Client: A tyrosine on a strand of the target, a bacterial 8-oxo-dGTP diphosphatase, sits in the middle of the site that my 91-residue minibinder is meant to cover.

The target sequence is MKNIEAVAAVIMQGGRVFCAQRKDEGETARLWEFPGGKIEAGETHSQALEREIREELEAGISVEDFIMTVSYQYVHFNLTMHAYRCRLTSGEIVLREHLESRWLAADELDSLPWAPADLPIVARAKELLEREGSSADDGIVTR

The starting binder is MRLTEEERRLLEEVARQFRRQLEARPPSDRPTQIPLEDELIPTVWLVPRREGGRLVREPVIALPMGASEELIARAVRILRELAEEVAARAR

Computed backbone of the complex, before any changes:
């Protein structure tokens, strides 16, 4: 069985996270994911993420915190995927590979049909979004 | 390649908690998060998938950075086997 090692970018901005719909082909056709791709020989995780996001979204990112490594066995290959919290360094996204994209808040994420490997990452992204939203507003609101 | 003692202990604890959680829950035909209380493994999901005429539940496993290839392979195999064992008892 073939083994694939990949990275995924959890791009967070303004209390929302970037979600993208996969192309209509293959085992995960039209399912939603955090964008990323295979790590190529000689690349660090950050290098792979920066390259994949530039290729797929024509955007730059800053790779920040490690979130988790996910393992999932597809029919034809084993996936090991490393997810990182990221921030956009350029504000314009152009979809080169995906059918659609959305910036979603934590309470909207469960509405999407996620690819299996992305499910644990979705759960963590919700926690991160809620923590940031809470921290940003709590100390000032006196109503 | 051999597991470290720390990895072996982690795998044993994960398997024990996973079995307990599965035995306490009705089987599901939808993707289901199985809560584990060990800080070293934040989530496990079971995702139903058709393999031929049979429904199997394939684990999605979140692991800490640096998990060895041997730990990952052992975790996947053990959790899949446990899920099948518990489902068979429920039939």
């Amino acid at each position: 069985m073939k083994n694939i090692e990949a990275v995924a970018a959890v791009i967070m901005q303004g209390g929302r996270v970037f979600c993208a719909q996969r192309k209509d082909e293959g085992e995960t056709a039209r399912l939603w994911e955090f964008p990323g791709g295979k790590i190529e020989a000689g690349e660090t995780h950050s290098q792979a993420l920066e390259r994949e996001i530039r290729e797929e979204l024509e955007a730059g990112i800053s790779v920040e915190d490690f979130i988790m490594t996910v393992s999932y066995q597809y029919v034809h290959f084993n996936l090991t995927m490393h997810a990182y919290r990221c921030r956009l360094t350029s504000g314009e996204i152009v979809l080169r590979e995906h059918l659609e994209s959305r910036w979603l808040a934590a309470d909207e994420l469960d509405s999407l049909p996620w690819a299996p490997a992305d499910l644990p990452i979705v759960a963590r992204a919700k926690e991160l979004l809620e923590r940031e939203g809470s921290s940003a507003d709590d100390g000032i609101v006196t109503r | 390649m051999r597991l470290t003692e720390e990895e072996r202990r982690l795998l044993e604890e994960v398997a024990r908690q996973f079995r307990r959680q599965l035995e306490a829950r009705p089987p599901s035909d939808r993707p289901t998060q199985i809560p584990l209380e060990d800080e070293l493994i934040p989530t496990v999901w079971l995702v139903p998938r058709r393999e031929g005429g049979r429904l199997v539940r394939e684990p999605v496993i979140a692991l800490p950075m640096g998990a060895s290839e041997e730990l990952i392979a052992r975790a996947v195999r053990i959790l899949r086997e446990l899920a099948e064992e518990v489902a068979a008892r429920a039939r």

How do they meet?

Consultant: Every contact and verdict here rests on computed structures, with nothing measured. The binder's third strand pairs with the target's backbone at Thr69 and Ser71, beside that tyrosine, Tyr72. Its second strand reaches the target helix carrying Pro116, Leu119 and Pro120. Each mutant is compared with the parent, meaning the best design so far.

Client: Binder Val76, in the second helix, grazes target Ser71 and Gln73. Could you check whether V76W gives the target a stronger partner?

Consultant: No, a weaker one is predicted. No reliable bound arrangement emerges, perhaps because tryptophan needs more room than this spot offers.

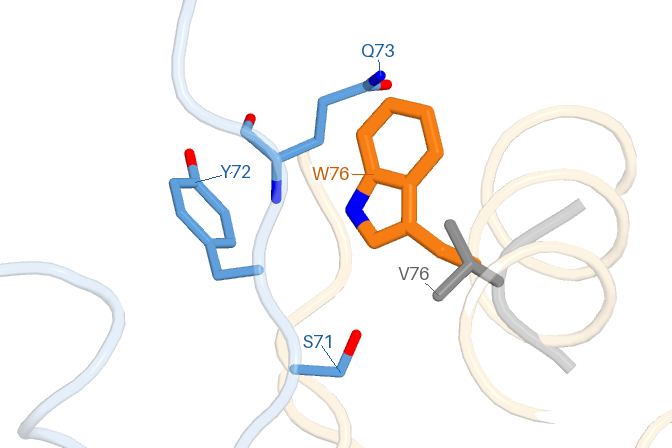
V76W near target Ser71, Tyr72 and Gln73, with the old side chain gray, the new one orange and target residues blue. In every panel, a dashed line is a polar contact in that particular model; the description keeps to bonds found in a majority of the models.

Client: Give me a call on W45V/A62Y/I72N: keep, cut or indifferent? On the binder's strands, Trp45 covers target Leu119 and Pro120, and Ala62 meets target Met68. Its helical Ile72 brushes target Ser71 and Thr80.

Consultant: Cut; predicted binding worsens greatly, and the binder's placement is uncertain. Lost nonpolar surface or crowding by tyrosine could contribute, but the replacements cannot be separated.

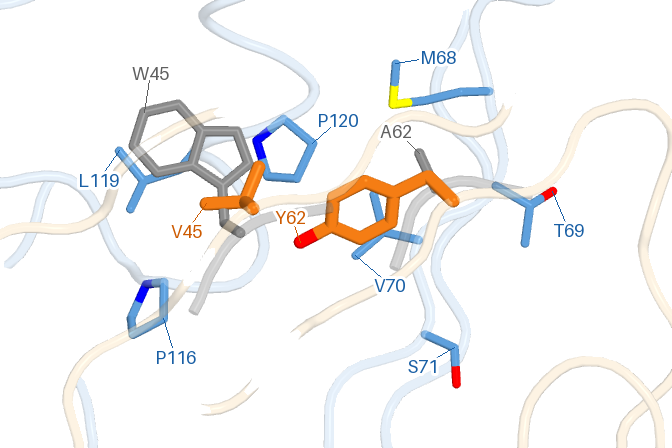
A62Y and W45V with target Met68, Leu119 and Pro120.

Client: Binder Gln33 and Ile34, on the first strand, make no lasting target contact, while Leu63 pairs backbones with target Thr69. Is Q33L/I34F/L63H worse than the parent?

Consultant: No, it is predicted to be far better and becomes the parent. Binder His63 keeps the pairing, rests against target Thr69 and hydrogen-bonds to Ser71. Binder Met65 gains target His45, while contacts with target Ala117 and Met68 disappear. Histidine's polar ring plausibly suits this hydroxyl-bearing stretch, though the other replacements may help the fold.

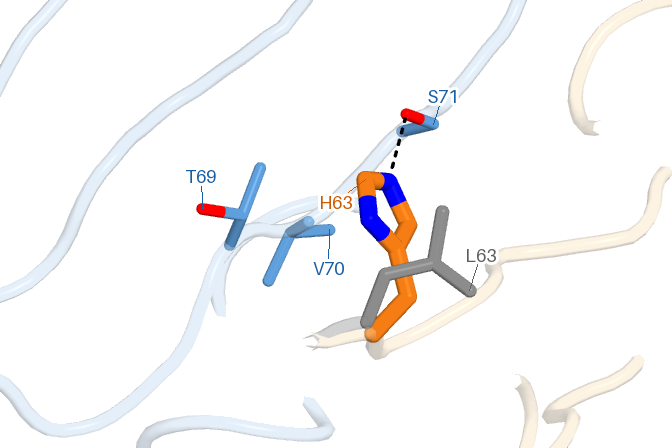
L63H beside target Thr69, Val70 and Ser71.

Client: In the binder's loops, Leu40 has no regular target contact, Pro64 skims target Thr69, and Met65 lies against target His45 and Phe66. Does L40A/P64F/M65E make a stronger partner?

Consultant: No, a much weaker one is expected, with no dependable complex to inspect. A charge near the target's phenylalanine may be costly, as may losing proline's stiffness.

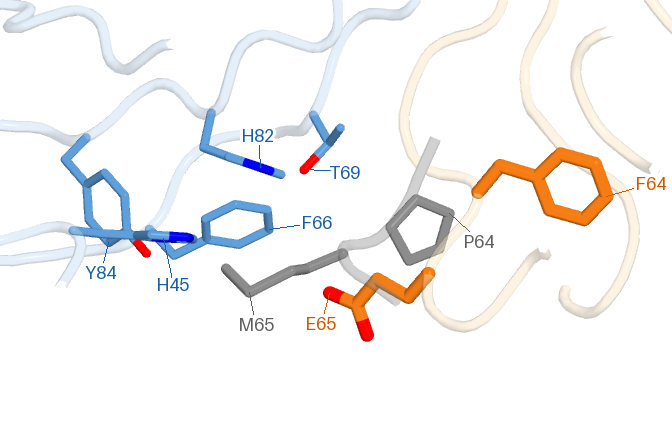
M65E and P64F near target His45, Phe66 and Thr69.

Client: Keep or cut I61V/M65Q/R80K? Besides Met65, it changes binder Ile61, backbone-paired with target Ser71, and the binder's helical Arg80, hydrogen-bonded to target Gln73.

Consultant: Cut; modelled binding falls sharply. Valine preserves the pairing, but glutamine holds only target Phe66, and lysine lets go of Gln73. Binder Arg49 also loses hydrogen bonds to target Tyr72 and Gln73, so a thinner polar network may be responsible.

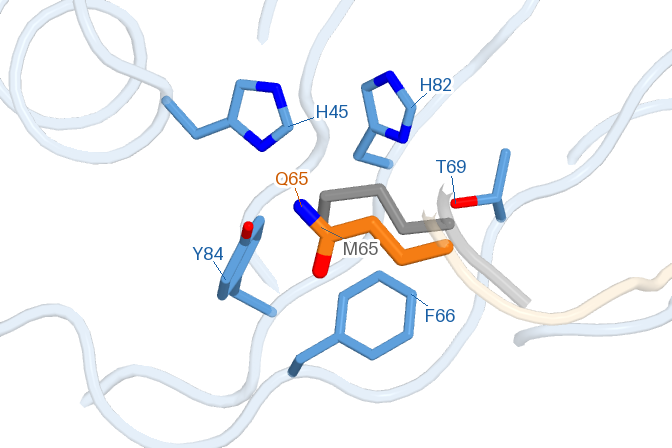
M65Q with target His45 and Phe66.

Client: Is E39P/T43G/W45F worse? Binder Glu39, in a loop, and Thr43, on the second strand, lack stable target contacts, whereas Trp45 covers the target helix.

Consultant: Yes, it is predicted to be worse. Phenylalanine still meets target Leu119 and Pro120 and adds Ala123, while binder Ala62 loses target Pro120. These contacts explain little; glycine or proline might unsettle the binder's backbone.

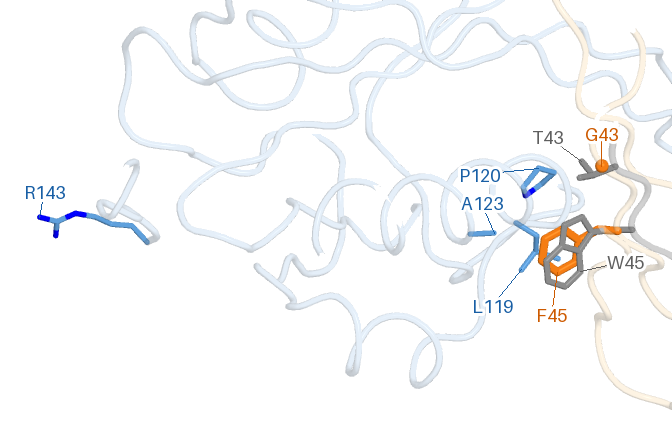
W45F and T43G with target Leu119, Pro120 and Ala123.

Client: Binder Val47, on the second strand, touches target Pro116, and His63 engages target Thr69 and Ser71. Could you check whether V47I/H63N gives a stronger partner?

Consultant: No, a far weaker one by prediction, without a trustworthy docking. Losing the ring or enlarging the valine could each be to blame.

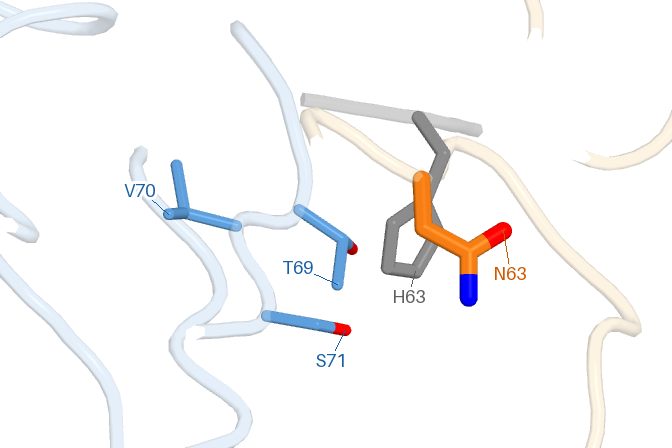
H63N alongside target Thr69, Val70 and Ser71.

Client: Binder Ile72 now only brushes target Ser71. What is your call on I72L?

Consultant: Cut; computed binding is far worse. Leucine has no persistent target contact, binder Arg49 loses its bonds to target Tyr72 and Gln73, and binder Ala62 leaves target Pro120. Moving a side-chain branch may alter how the helix sits within the binder, disturbing the interface indirectly.

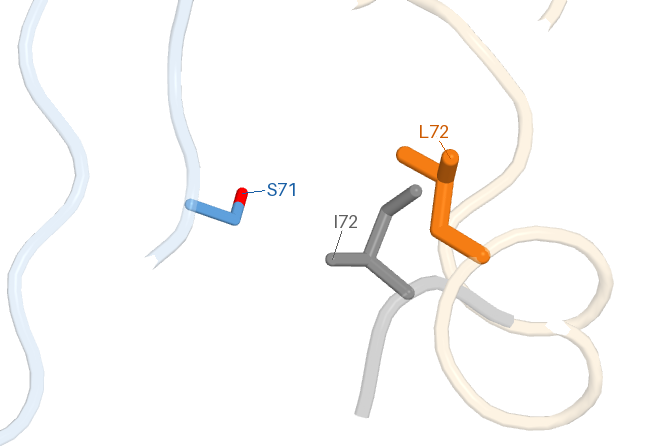
I72L near target Ser71.

Client: Binder Glu58, on the third strand, leans on target Tyr72. Is E58V worse than the parent?

Consultant: No, it is predicted to be better and is carried forward. Valine touches the same tyrosine. The gain may come from placing an uncharged, strand-favoring side chain against the aromatic ring.

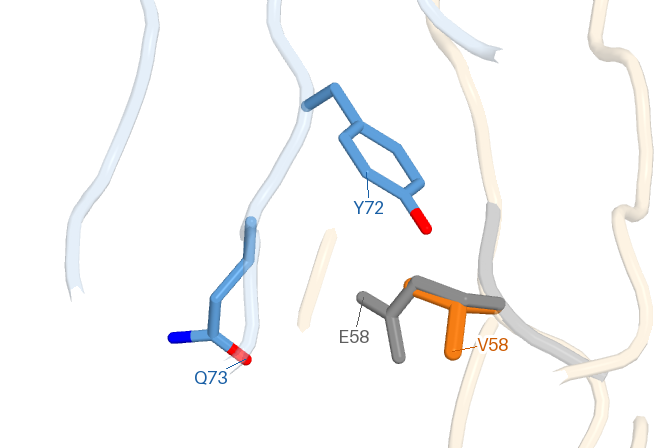
E58V beside target Tyr72 and Gln73.

Client: Binder Val60, on that same strand, nestles among target Tyr72, Pro116 and Pro120, and Met65 still meets target His45 and Phe66. Does V60W/M65L make a stronger partner?

Consultant: No, a much weaker one is predicted, with no convincing bound position. Tryptophan probably overfills the space between the target's strand and helix, although leucine may share the blame.

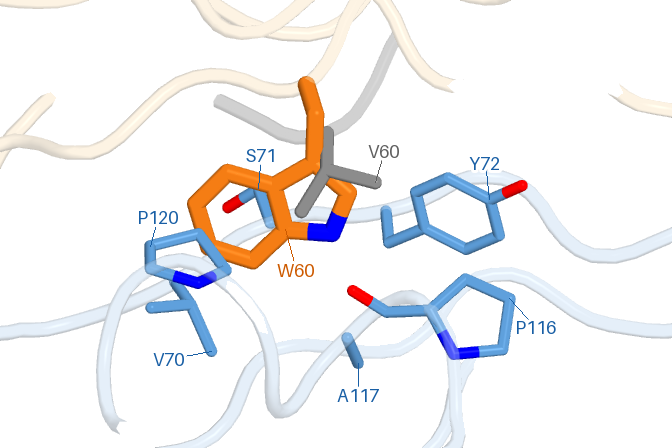
V60W among target Tyr72, Pro116 and Pro120.

Client: Binder Glu69, in the second helix, has no consistent target contact. Keep, cut or indifferent on E69P?

Consultant: Indifferent; predicted binding is about flat, so the parent stays. Proline makes no lasting contact either. It often disrupts helices, but may be tolerated here near the start of one.

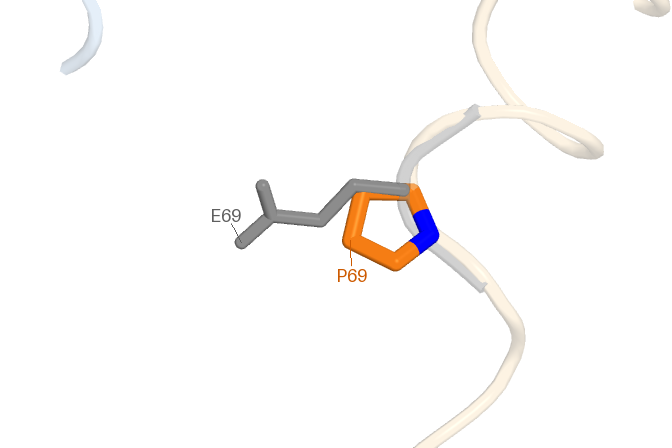
E69P, with no target residue close enough to draw.

Client: Binder Ile61 and His63 pair with the target's backbone at Ser71 and Thr69, and the histidine adds side-chain contacts. Is I61F/H63S worse?

Consultant: Yes, the prediction is worse. Both pairings survive, and phenylalanine settles against target Ser71, but serine lacks histidine's extra contacts and binder Met65 loses target His45. The new packing apparently fails to make up for those losses.

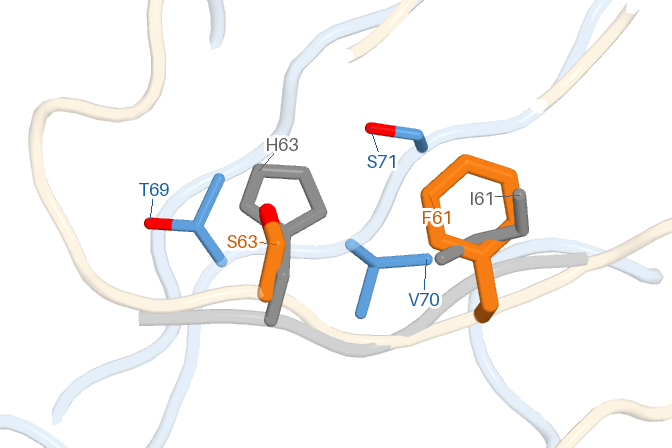
H63S and I61F along target Thr69, Val70 and Ser71.

Client: Could you check H63F alone, which replaces the side chain bonded to target Ser71? Is that a stronger partner?

Consultant: No, a roughly equivalent one is predicted, and histidine stays. Only the backbone bond to target Thr69 remains there, and binder Met65 leaves target His45 and Phe66. Those lost contacts therefore seem dispensable, at least with an aromatic ring here. The contacts don't show what compensates.

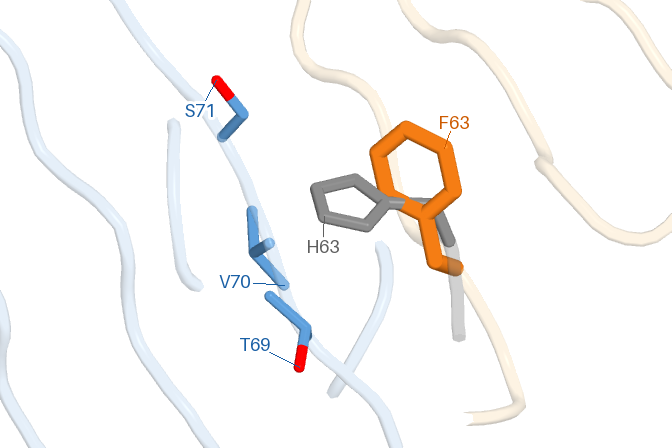
H63F next to target Thr69, Val70 and Ser71.

Client: Binder Arg49, on the second strand, forms a salt bridge with target Glu27, hydrogen-bonds to Tyr72 and the Gln73 backbone, and lies along Tyr74 and Val75. Binder Arg80 also bonds to target Gln73. Your call on R49Y/R80K?

Consultant: Cut; expected binding drops steeply. The new tyrosine instead bonds to the backbone of target Glu27 and touches Pro116, while lysine scarcely reaches Gln73. Packing along the target helix shifts too. Arginine's reach, charge and multiple hydrogen-bond donors seem hard to replace, though neither position is tested alone.

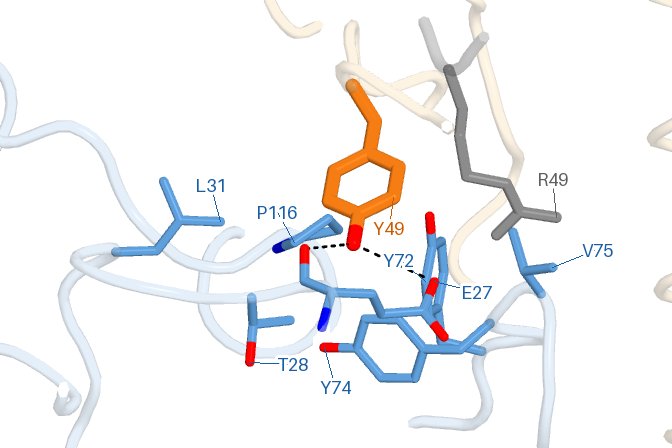
R49Y with target Glu27, Tyr72, Tyr74, Val75 and Pro116.

Client: Binder Asp38, in a loop, has no settled target contact, while Val60 touches target Tyr72, Pro116 and Pro120. Is D38S/V60A worse?

Consultant: No, it is computed to be better and becomes the parent. Alanine retains target Tyr72 and Pro120, and binder Val47 now reaches that tyrosine, though binder Ala62 loses Pro120. A smaller side chain may let the sheet settle closer, but the loop replacement could contribute.

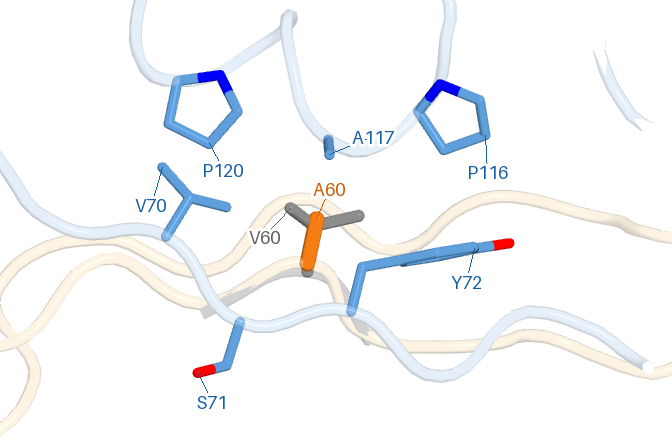
V60A among target Tyr72, Pro116 and Pro120.

Client: Binder Val58 now rests on target Tyr72 and Gln73, and His63 still holds target Thr69 and Ser71. Does V58T/H63N give a stronger partner?

Consultant: No, a far weaker one is predicted. Threonine keeps only target Tyr72, and asparagine only the backbone pairing. Contacts with target Tyr74, His45 and Phe66 also vanish. Both H63N mutants fare badly, which casts suspicion on that replacement without isolating it.

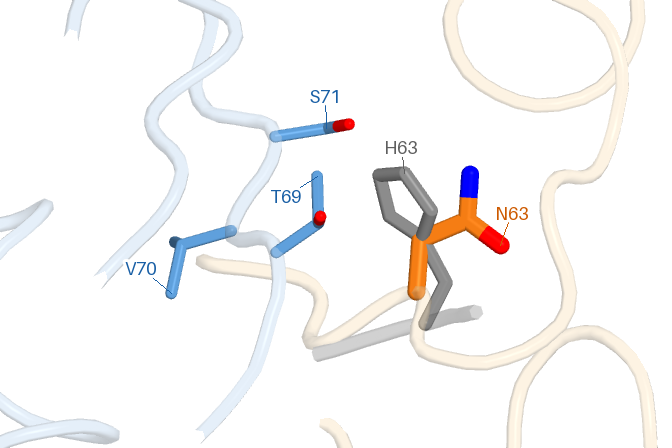
H63N facing target Thr69, Val70 and Ser71.

Client: Binder Ala60 touches target Tyr72 and Pro120. Keep, cut or indifferent on A60I?

Consultant: Cut; predicted binding worsens greatly, even though isoleucine keeps both contacts and adds target Pro116. Extra bulk may wedge the surfaces apart, which also fits the valine and tryptophan results. Touching more residues need not mean fitting better.

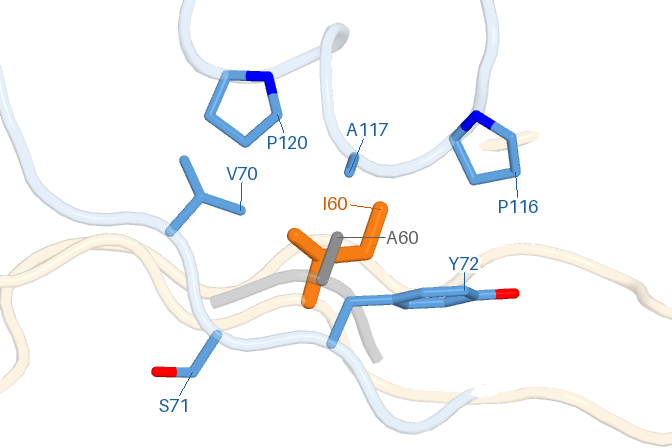
A60I among target Tyr72, Pro116 and Pro120.

Client: Which design comes out best overall?

Consultant: The one carrying Q33L/I34F/D38S/E58V/V60A/L63H. It is predicted to bind far better than the start, with a confidently modelled interface.

Its sequence is MRLTEEERRLLEEVARQFRRQLEARPPSDRPTLFPLESELIPTVWLVPRREGGRLVRVPAIAHPMGASEELIARAVRILRELAEEVAARAR

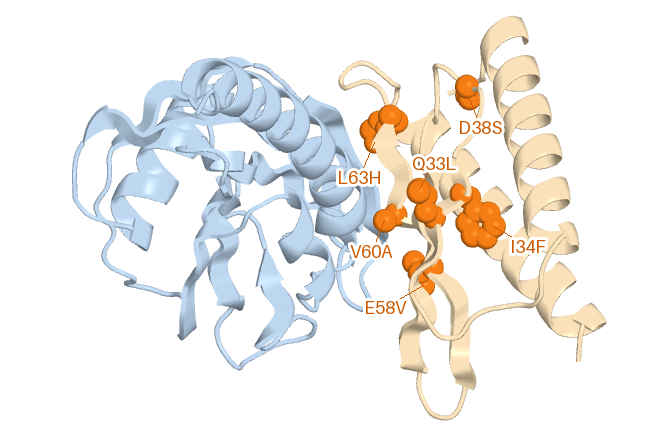
The final complex, with the target pale blue, the binder pale orange and side chains that differ from the start as orange spheres.

Client: What does this target want from a binder?

Consultant: The predictions favor a strand that pairs with target Ser71 and Thr69 through binder positions 61 and 63, with histidine or phenylalanine at 63. Against target Tyr72 they favor compact nonpolar side chains: valine at binder positions 47 and 58, and alanine at 60.

The favored design also keeps binder Trp45 over target Leu119 and Pro120, binder Met65 by target His45 and Phe66, and binder Arg49 and Arg80 for polar bonds around target Glu27 and Gln73. The evidence for these, as for Val47, comes from combined replacements.

The predictions argue against bulk at binder positions 60 and 76 and, less certainly, small polar residues at 63. They also favor leaving binder Ile72 alone, although it hardly touches the target.